Interviewer: The target is an RNase III domain-containing protein: MFELFASLLITQRMVEWYPVGANRKATTSINMNTIEYLGDNLWGAEILKQYDQEDEDGMREVYMGVQIDCNTRRFLPIVIRRITATGQVIVETTLEGNGFISPIGSEKGILTICDR

The starting minibinder is: MPVSPAEAYRHLARMAMFDDDDYLATVAAVREEGGEEGLRRFRSLVDRAASSEDERLRRLFSRRQIRQLQDALRQ

All structures and binding changes here are computed, not measured.

The first variant is p.Tyr9Leu, in the binder's first helix, where tyrosine rests against target Leu95. What is the net effect on binding?

Designer: Essentially none is predicted, so the starting design remains the current lead. Leucine still meets target Leu95, although binder Ala13 loses that contact. The aromatic ring seems dispensable.

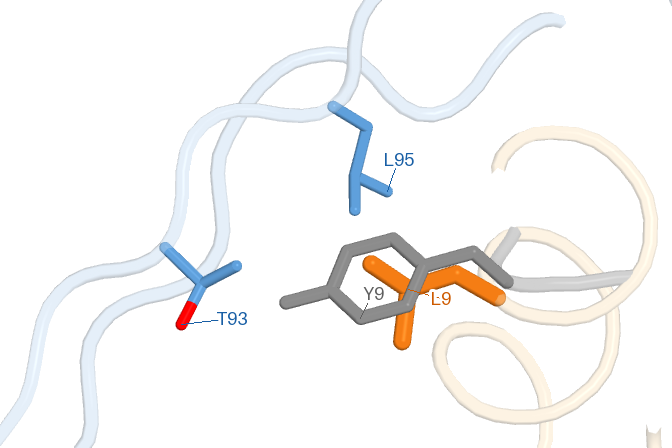
The p.Tyr9Leu replacement, with the old side chain gray, the new one orange, and target Thr93 and Leu95 blue. Each close-up shows one of several predicted models, with close polar atoms joined by dashes; some don't hold up in repeat predictions, and the text doesn't count them.

Interviewer: Binder Arg10 touches target Leu76, Pro77, Leu95 and Gly99 and hydrogen-bonds to the Glu96 backbone. In binder helix 2, Ala25 grazes target Ile104, and Glu33 bonds to the target's Ser102 backbone. Is p.Arg10His + p.Ala25Tyr + p.Glu33Gln a gain-of-binding variant?

Designer: No, predicted binding is about level, and it is set aside. His10 covers a similar patch and bonds to the target's Pro77 backbone. Tyr25 leans on target Ile104, while Gln33 loses its hydrogen bond. Gains and losses may cancel.

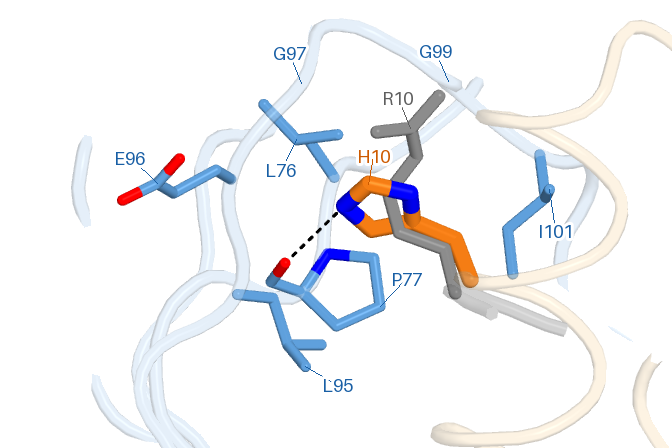
The p.Arg10His replacement among target Leu76, Pro77, Leu95 and Gly99.

Interviewer: In binder helix 1, Ala16 brushes target Tyr51, Val62 and Ile80. Met17 nestles against target Ile47, Leu48, Lys49, Val62 and Met64, and Phe18 against target Met64 and Glu107. What happens to affinity with p.Ala16Gly + p.Met17Phe + p.Phe18Arg?

Designer: Predicted affinity falls, and the current lead stands. No reliable bound arrangement emerges. Glycine may loosen the helix, or a rigid ring and a new charge may suit this largely nonpolar patch poorly.

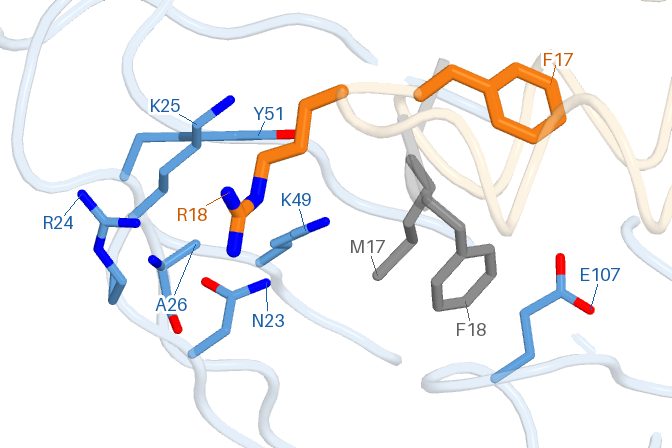
The p.Phe18Arg + p.Met17Phe replacements, overlaid on the earlier pose near target Lys49, Tyr51 and Glu107.

Interviewer: Binder Ala13 touches target Leu95, and Phe18 meets target Met64 and Glu107. If I introduce p.Ala13Phe + p.Phe18Asn, does binding go down?

Designer: No, it is predicted to hold roughly steady, so the current lead stays. Phe13 reaches target Ile80 as well as Leu95, and Asn18 hydrogen-bonds to target Glu107. These contacts may compensate for the ring lost at binder position 18.

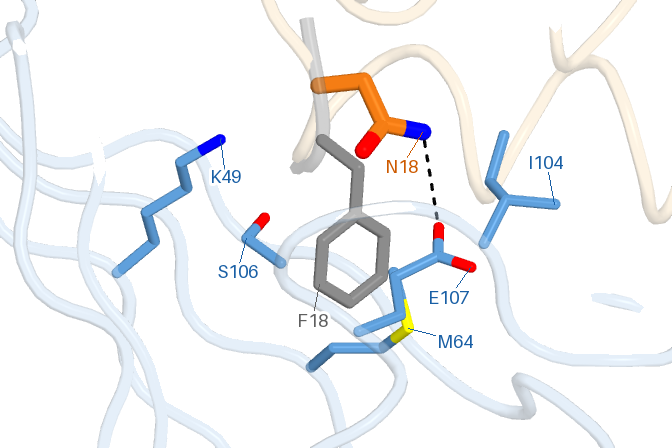
The p.Phe18Asn replacement near target Met64, Ser106 and Glu107.

Interviewer: Beside Ala13, binder Arg14 lies against target Ile101 and Ile104, bonds to the Ser102 backbone and forms a salt bridge with Glu107. Binder Arg56, in helix 4, skims target Thr93 and Thr94. Does p.Ala13Lys + p.Arg14Ala + p.Arg56Met hurt or help?

Designer: It hurts predicted binding and is dropped. The binder's placement becomes uncertain. Losing Arg14's charge and reach is a plausible cause, though lysine beside a nonpolar patch could also contribute.

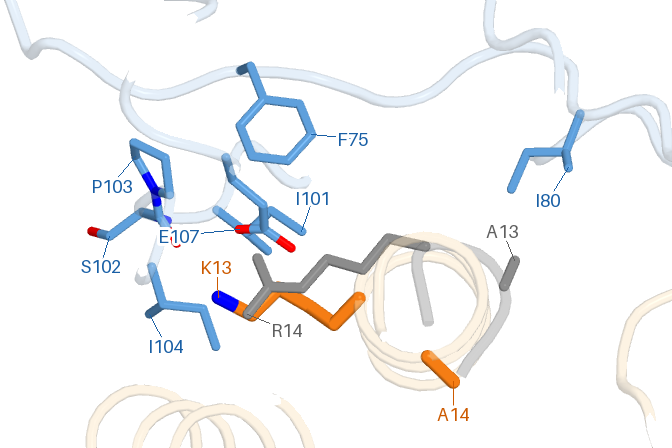
The p.Arg14Ala + p.Ala13Lys replacements, overlaid on the earlier pose near target Ile80, Ile101 and Glu107.

Interviewer: In the binder's loops, Asp21 has no lasting target contact, and Ser62 touches target Glu56. What is the net effect of p.Asp21Glu + p.Ser62Asn?

Designer: A net gain in predicted binding, making this the current lead. Glu21 hydrogen-bonds to the backbone and side chain of target Ser106. Asn62 still touches target Glu56 and adds a bond to Asp55. Both longer side chains may reach polar partners more easily, but their contributions cannot be separated.

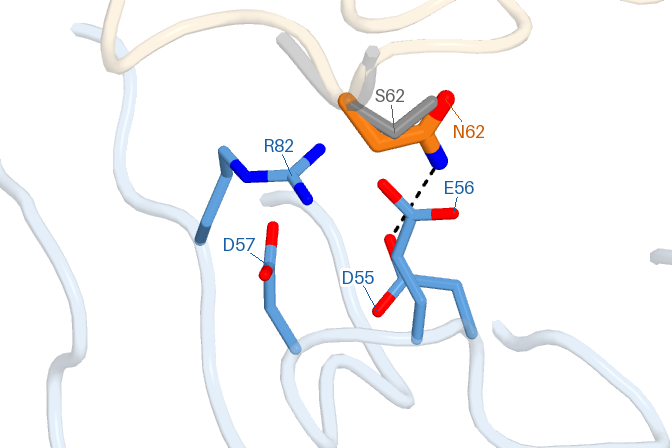
The p.Ser62Asn replacement beside target Asp55, Glu56, Asp57 and Arg82.

Interviewer: Binder Pro5 in helix 1 and Arg64 in helix 5 have no stable target partners here, while Tyr9 meets target Leu95. Should p.Pro5Asp + p.Tyr9Leu + p.Arg64Glu count as a gain-of-binding variant?

Designer: Yes, the predicted gain is large, and all three replacements enter the current lead. Asp5 makes no persistent contact, Leu9 keeps target Leu95, and Glu64's backbone bonds to target Glu56 despite their like charges. Binder Met17 and Phe18 gain contacts with target Thr28. Since p.Tyr9Leu alone is neutral in the starting design, the other replacements or the combination probably matter, but the contacts don't clearly explain so large a gain.

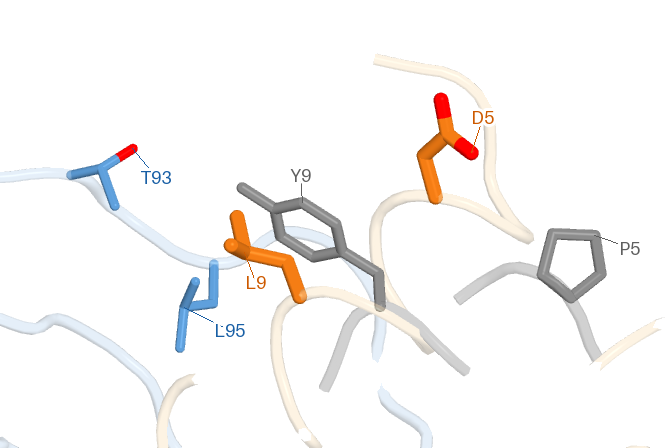
The p.Tyr9Leu + p.Pro5Asp replacements, with target Thr93 and Leu95.

Interviewer: Binder Arg10 covers the target's Leu76 and Pro77 patch and bonds to the Glu96 and Gly99 backbones. Binder Ala13 now only grazes the target, and Asp20, in a loop, has no regular partner. What happens to affinity with p.Arg10Glu + p.Ala13Val + p.Asp20Trp?

Designer: Computed affinity falls sharply, and the variant is discarded. There is no dependable model of the complex. Glutamate cannot donate arginine's hydrogen bonds, which may matter, though valine's low helix propensity or tryptophan's bulk could too.

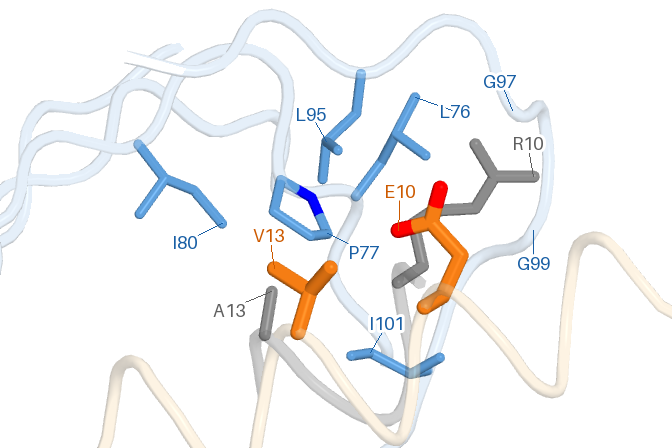
The p.Arg10Glu + p.Ala13Val replacements near target Leu76, Pro77, Ile80 and Leu95.

Interviewer: Binder Arg14 still pairs with target Glu107 and bonds to the Ser102 backbone. If I introduce p.Arg14Glu alone, does binding go down?

Designer: Yes, it is predicted to drop steeply, so arginine stays. The bound arrangement is unresolved, but this single replacement isolates the position's importance. Reversing the charge probably turns attraction to target Glu107 into repulsion and sacrifices the backbone bond.

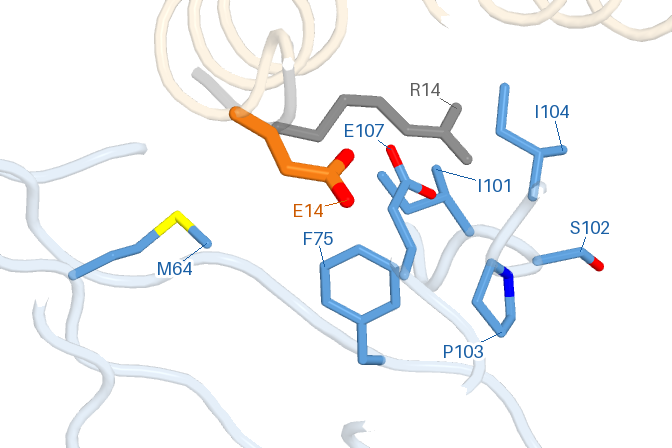
The p.Arg14Glu replacement, overlaid on the earlier pose beside target Ile101, Ser102 and Glu107.

Interviewer: In binder helix 4, Arg56 now bonds to the target's Glu92 backbone, and Leu60 sits against target Ile80, Val91 and Thr93. Does p.Arg56Phe + p.Leu60Phe hurt or help?

Designer: It hurts modelled binding, and neither replacement is kept. Phe56 lies on target Val91 and Thr93 but loses the hydrogen bond, while Phe60 reaches the same partners as leucine. Extra aromatic bulk seems a poor trade along these target strands.

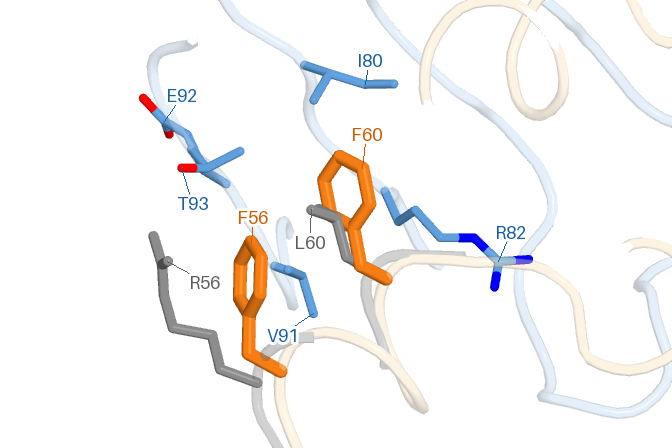
The p.Leu60Phe + p.Arg56Phe replacements beside target Ile80, Val91, Glu92 and Thr93.

Interviewer: Binder Glu33 now only skims target Arg74, Phe100, Ile101 and Ser102. What is the net effect of p.Glu33His?

Designer: A predicted net gain, so His33 joins the current lead. Histidine merely brushes target Phe100 and Ile101, and binder Arg10 loses its packing against target Gly99, so the contacts don't explain the gain. Perhaps a mostly neutral ring suits this nonpolar edge better than a carboxylate.

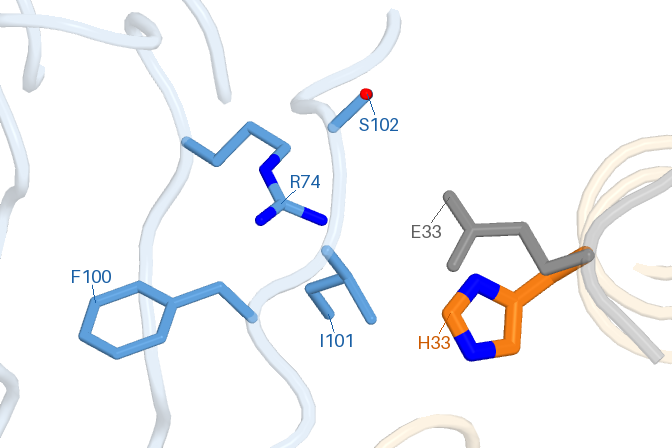
The p.Glu33His replacement near target Arg74, Phe100, Ile101 and Ser102.

Interviewer: Binder His33 makes just those light contacts. In helix 5, Arg63 touches target Glu56 and forms a salt bridge with Asp57, while binder Arg67 has no consistent partner. Is p.His33Met + p.Arg63Leu + p.Arg67Glu a gain-of-binding variant?

Designer: No, it loses heavily in predicted binding, and the current lead holds. Met33 settles against target Ile101, but neither Leu63 nor Glu67 engages the target. Losing the salt bridge and making helix 5 more negative near an acidic target loop may be responsible, although contacts with target Ile104 and Ser106 also disappear.

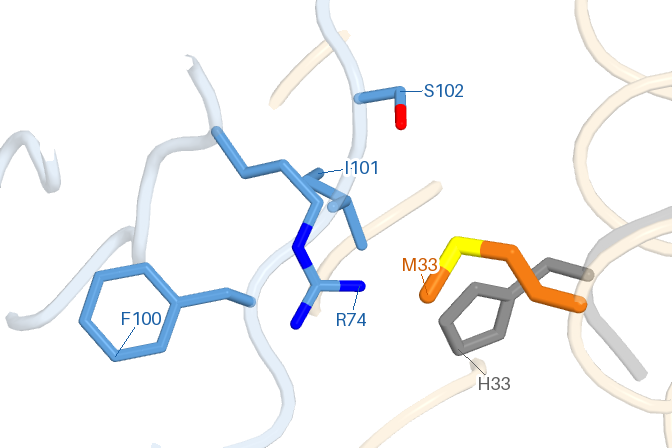
The p.His33Met replacement near target Arg74, Phe100, Ile101 and Ser102.

Interviewer: Binder Ala16 bonds through its backbone to target Lys49. What happens to affinity with p.Ala16Tyr?

Designer: Expected affinity falls, so alanine stays. Tyrosine keeps that bond, touches target Val62 and hydrogen-bonds to Arg82. However, binder Phe18, Arg56 and Leu60 lose bonds to target Ser106, Glu92 and Arg82, respectively. The large ring may win its own contacts by nudging other residues out of place.

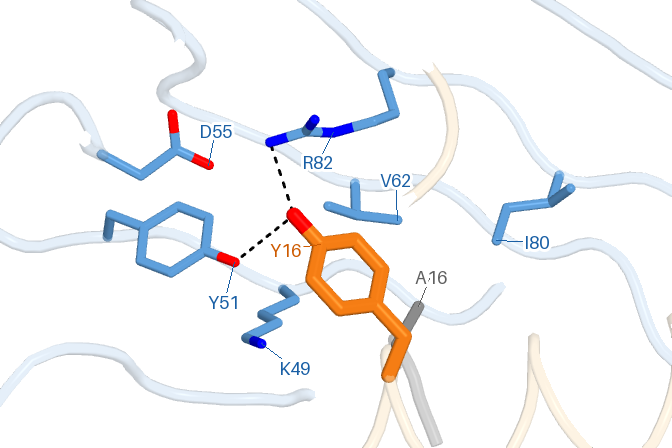
The p.Ala16Tyr replacement among target Lys49, Val62 and Arg82.

Interviewer: Binder Arg14 holds target Ile101, Ser102 and Glu107. Binder Phe18 now sits among target Thr28, Ile47, Phe75, Glu107 and Ile110. If I introduce p.Arg14Pro + p.Phe18Leu, does binding go down?

Designer: Yes, predicted binding drops greatly, and the variant is rejected. Pro14 retains only target Ile101, while Leu18 makes a backbone bond to target Lys49 but loses the ring's packing. Proline removes the salt bridge and may distort helix 1, which would fit binder Arg10 also losing contacts.

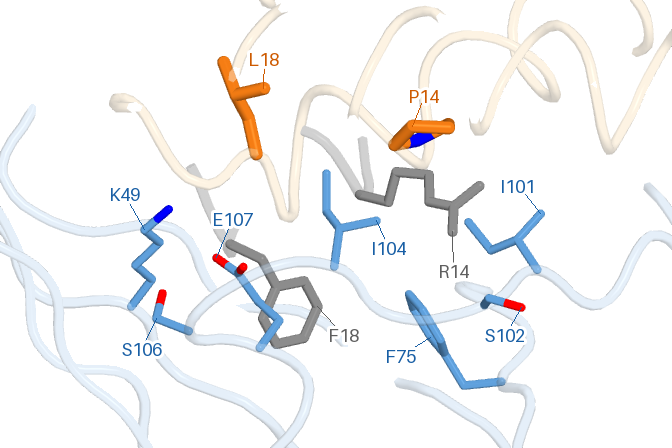
The p.Phe18Leu + p.Arg14Pro replacements near target Lys49, Phe75, Ile101 and Glu107.

Interviewer: Binder Leu9 touches target Leu95, Arg14 pairs with target Glu107, and the backbone of binder loop residue Phe61 bonds to target Arg82. Does p.Leu9Gln + p.Arg14Met + p.Phe61Trp hurt or help?

Designer: It hurts predicted binding badly, leaving the current lead unchanged. No trustworthy placement emerges. Methionine cannot supply Arg14's salt bridge, a likely cause, though a polar Gln9 or bulkier Trp61 may add to the loss.

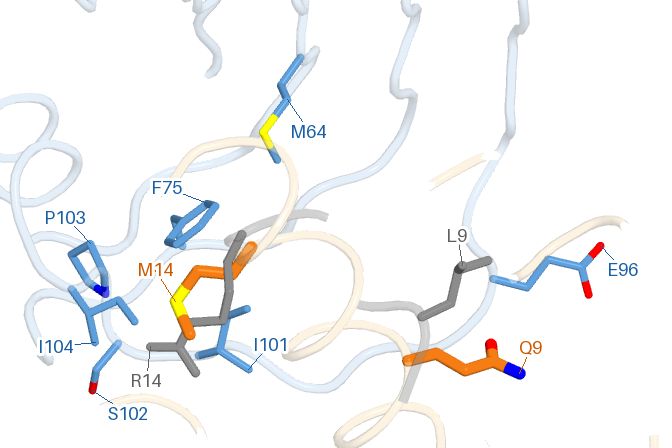
The p.Arg14Met + p.Leu9Gln replacements near target Glu96, Ile101, Ser102 and Ile104.

Interviewer: Binder Met17 contacts target Thr28, Ile47, Lys49, Val62, Tyr63 and Met64. Binder Phe18 fills the adjoining patch, while Gln68 in helix 5 has no stable partner. What is the net effect of p.Met17Gly + p.Phe18Pro + p.Gln68Arg?

Designer: A large net loss in predicted binding, so none is kept. The binder shifts: Gly17 hardly reaches the target, Pro18 meets target Gln53, and Arg68 stays unengaged. Swapping two large nonpolar residues for helix breakers probably removes an anchor.

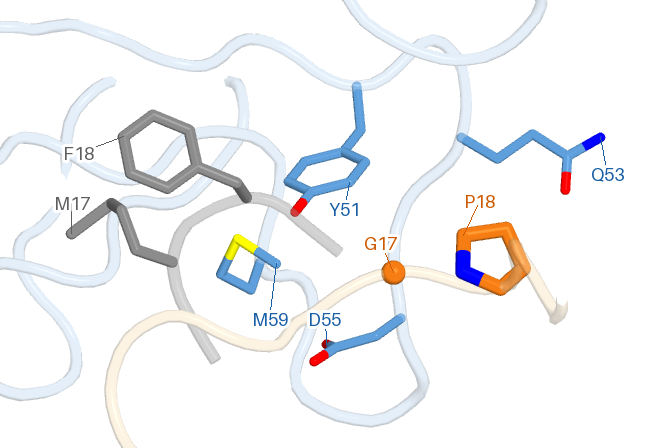
The p.Met17Gly + p.Phe18Pro replacements, with the old binder overlaid on the new pose near target Tyr51, Gln53, Asp55 and Met59.

Interviewer: Which design comes out best overall?

Designer: The one carrying p.Pro5Asp + p.Tyr9Leu + p.Asp21Glu + p.Glu33His + p.Ser62Asn + p.Arg64Glu. It is predicted to bind far better than the start, with a confidently modelled interface. Its sequence is: MPVSDAEALRHLARMAMFDDEDYLATVAAVREHGGEEGLRRFRSLVDRAASSEDERLRRLFNREQIRQLQDALRQ

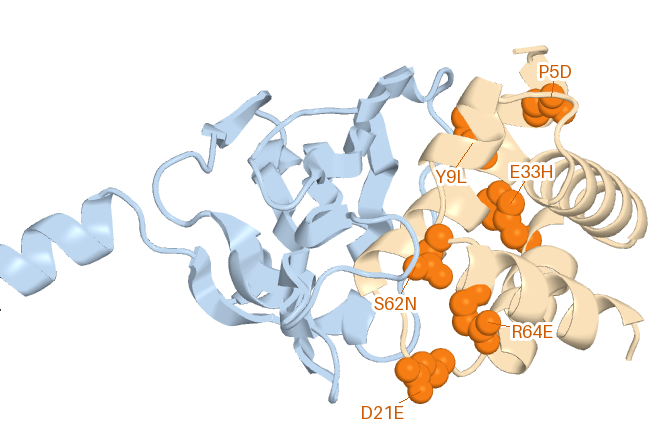
The whole final complex, with the target pale blue, the binder pale orange and side chains that differ from the start as orange spheres.

Interviewer: What does this target want from a binder?

Designer: The predictions favor an interface built on helix 1. Arg14, paired with target Glu107, has the clearest support. Met17 and Phe18 supply nonpolar packing, although Asn18 is tolerated alongside Phe13. Binder position 16 prefers small alanine to tyrosine, position 9 accepts leucine or tyrosine, and position 10 takes arginine or, in one combination, histidine.

Elsewhere, they favor histidine at binder position 33, Arg56 and Leu60 along the target's strands, and Asn62 and Arg63 facing its acidic loop. A polar binder loop suits target Ser106, though Asp20 rather than Glu21 makes that contact in the final model. Apart from His33, these preferences rest on combined replacements.

The predictions argue against removing Arg14, putting glycine or proline into the contact stretch of helix 1, and adding bulk at the expense of existing hydrogen bonds.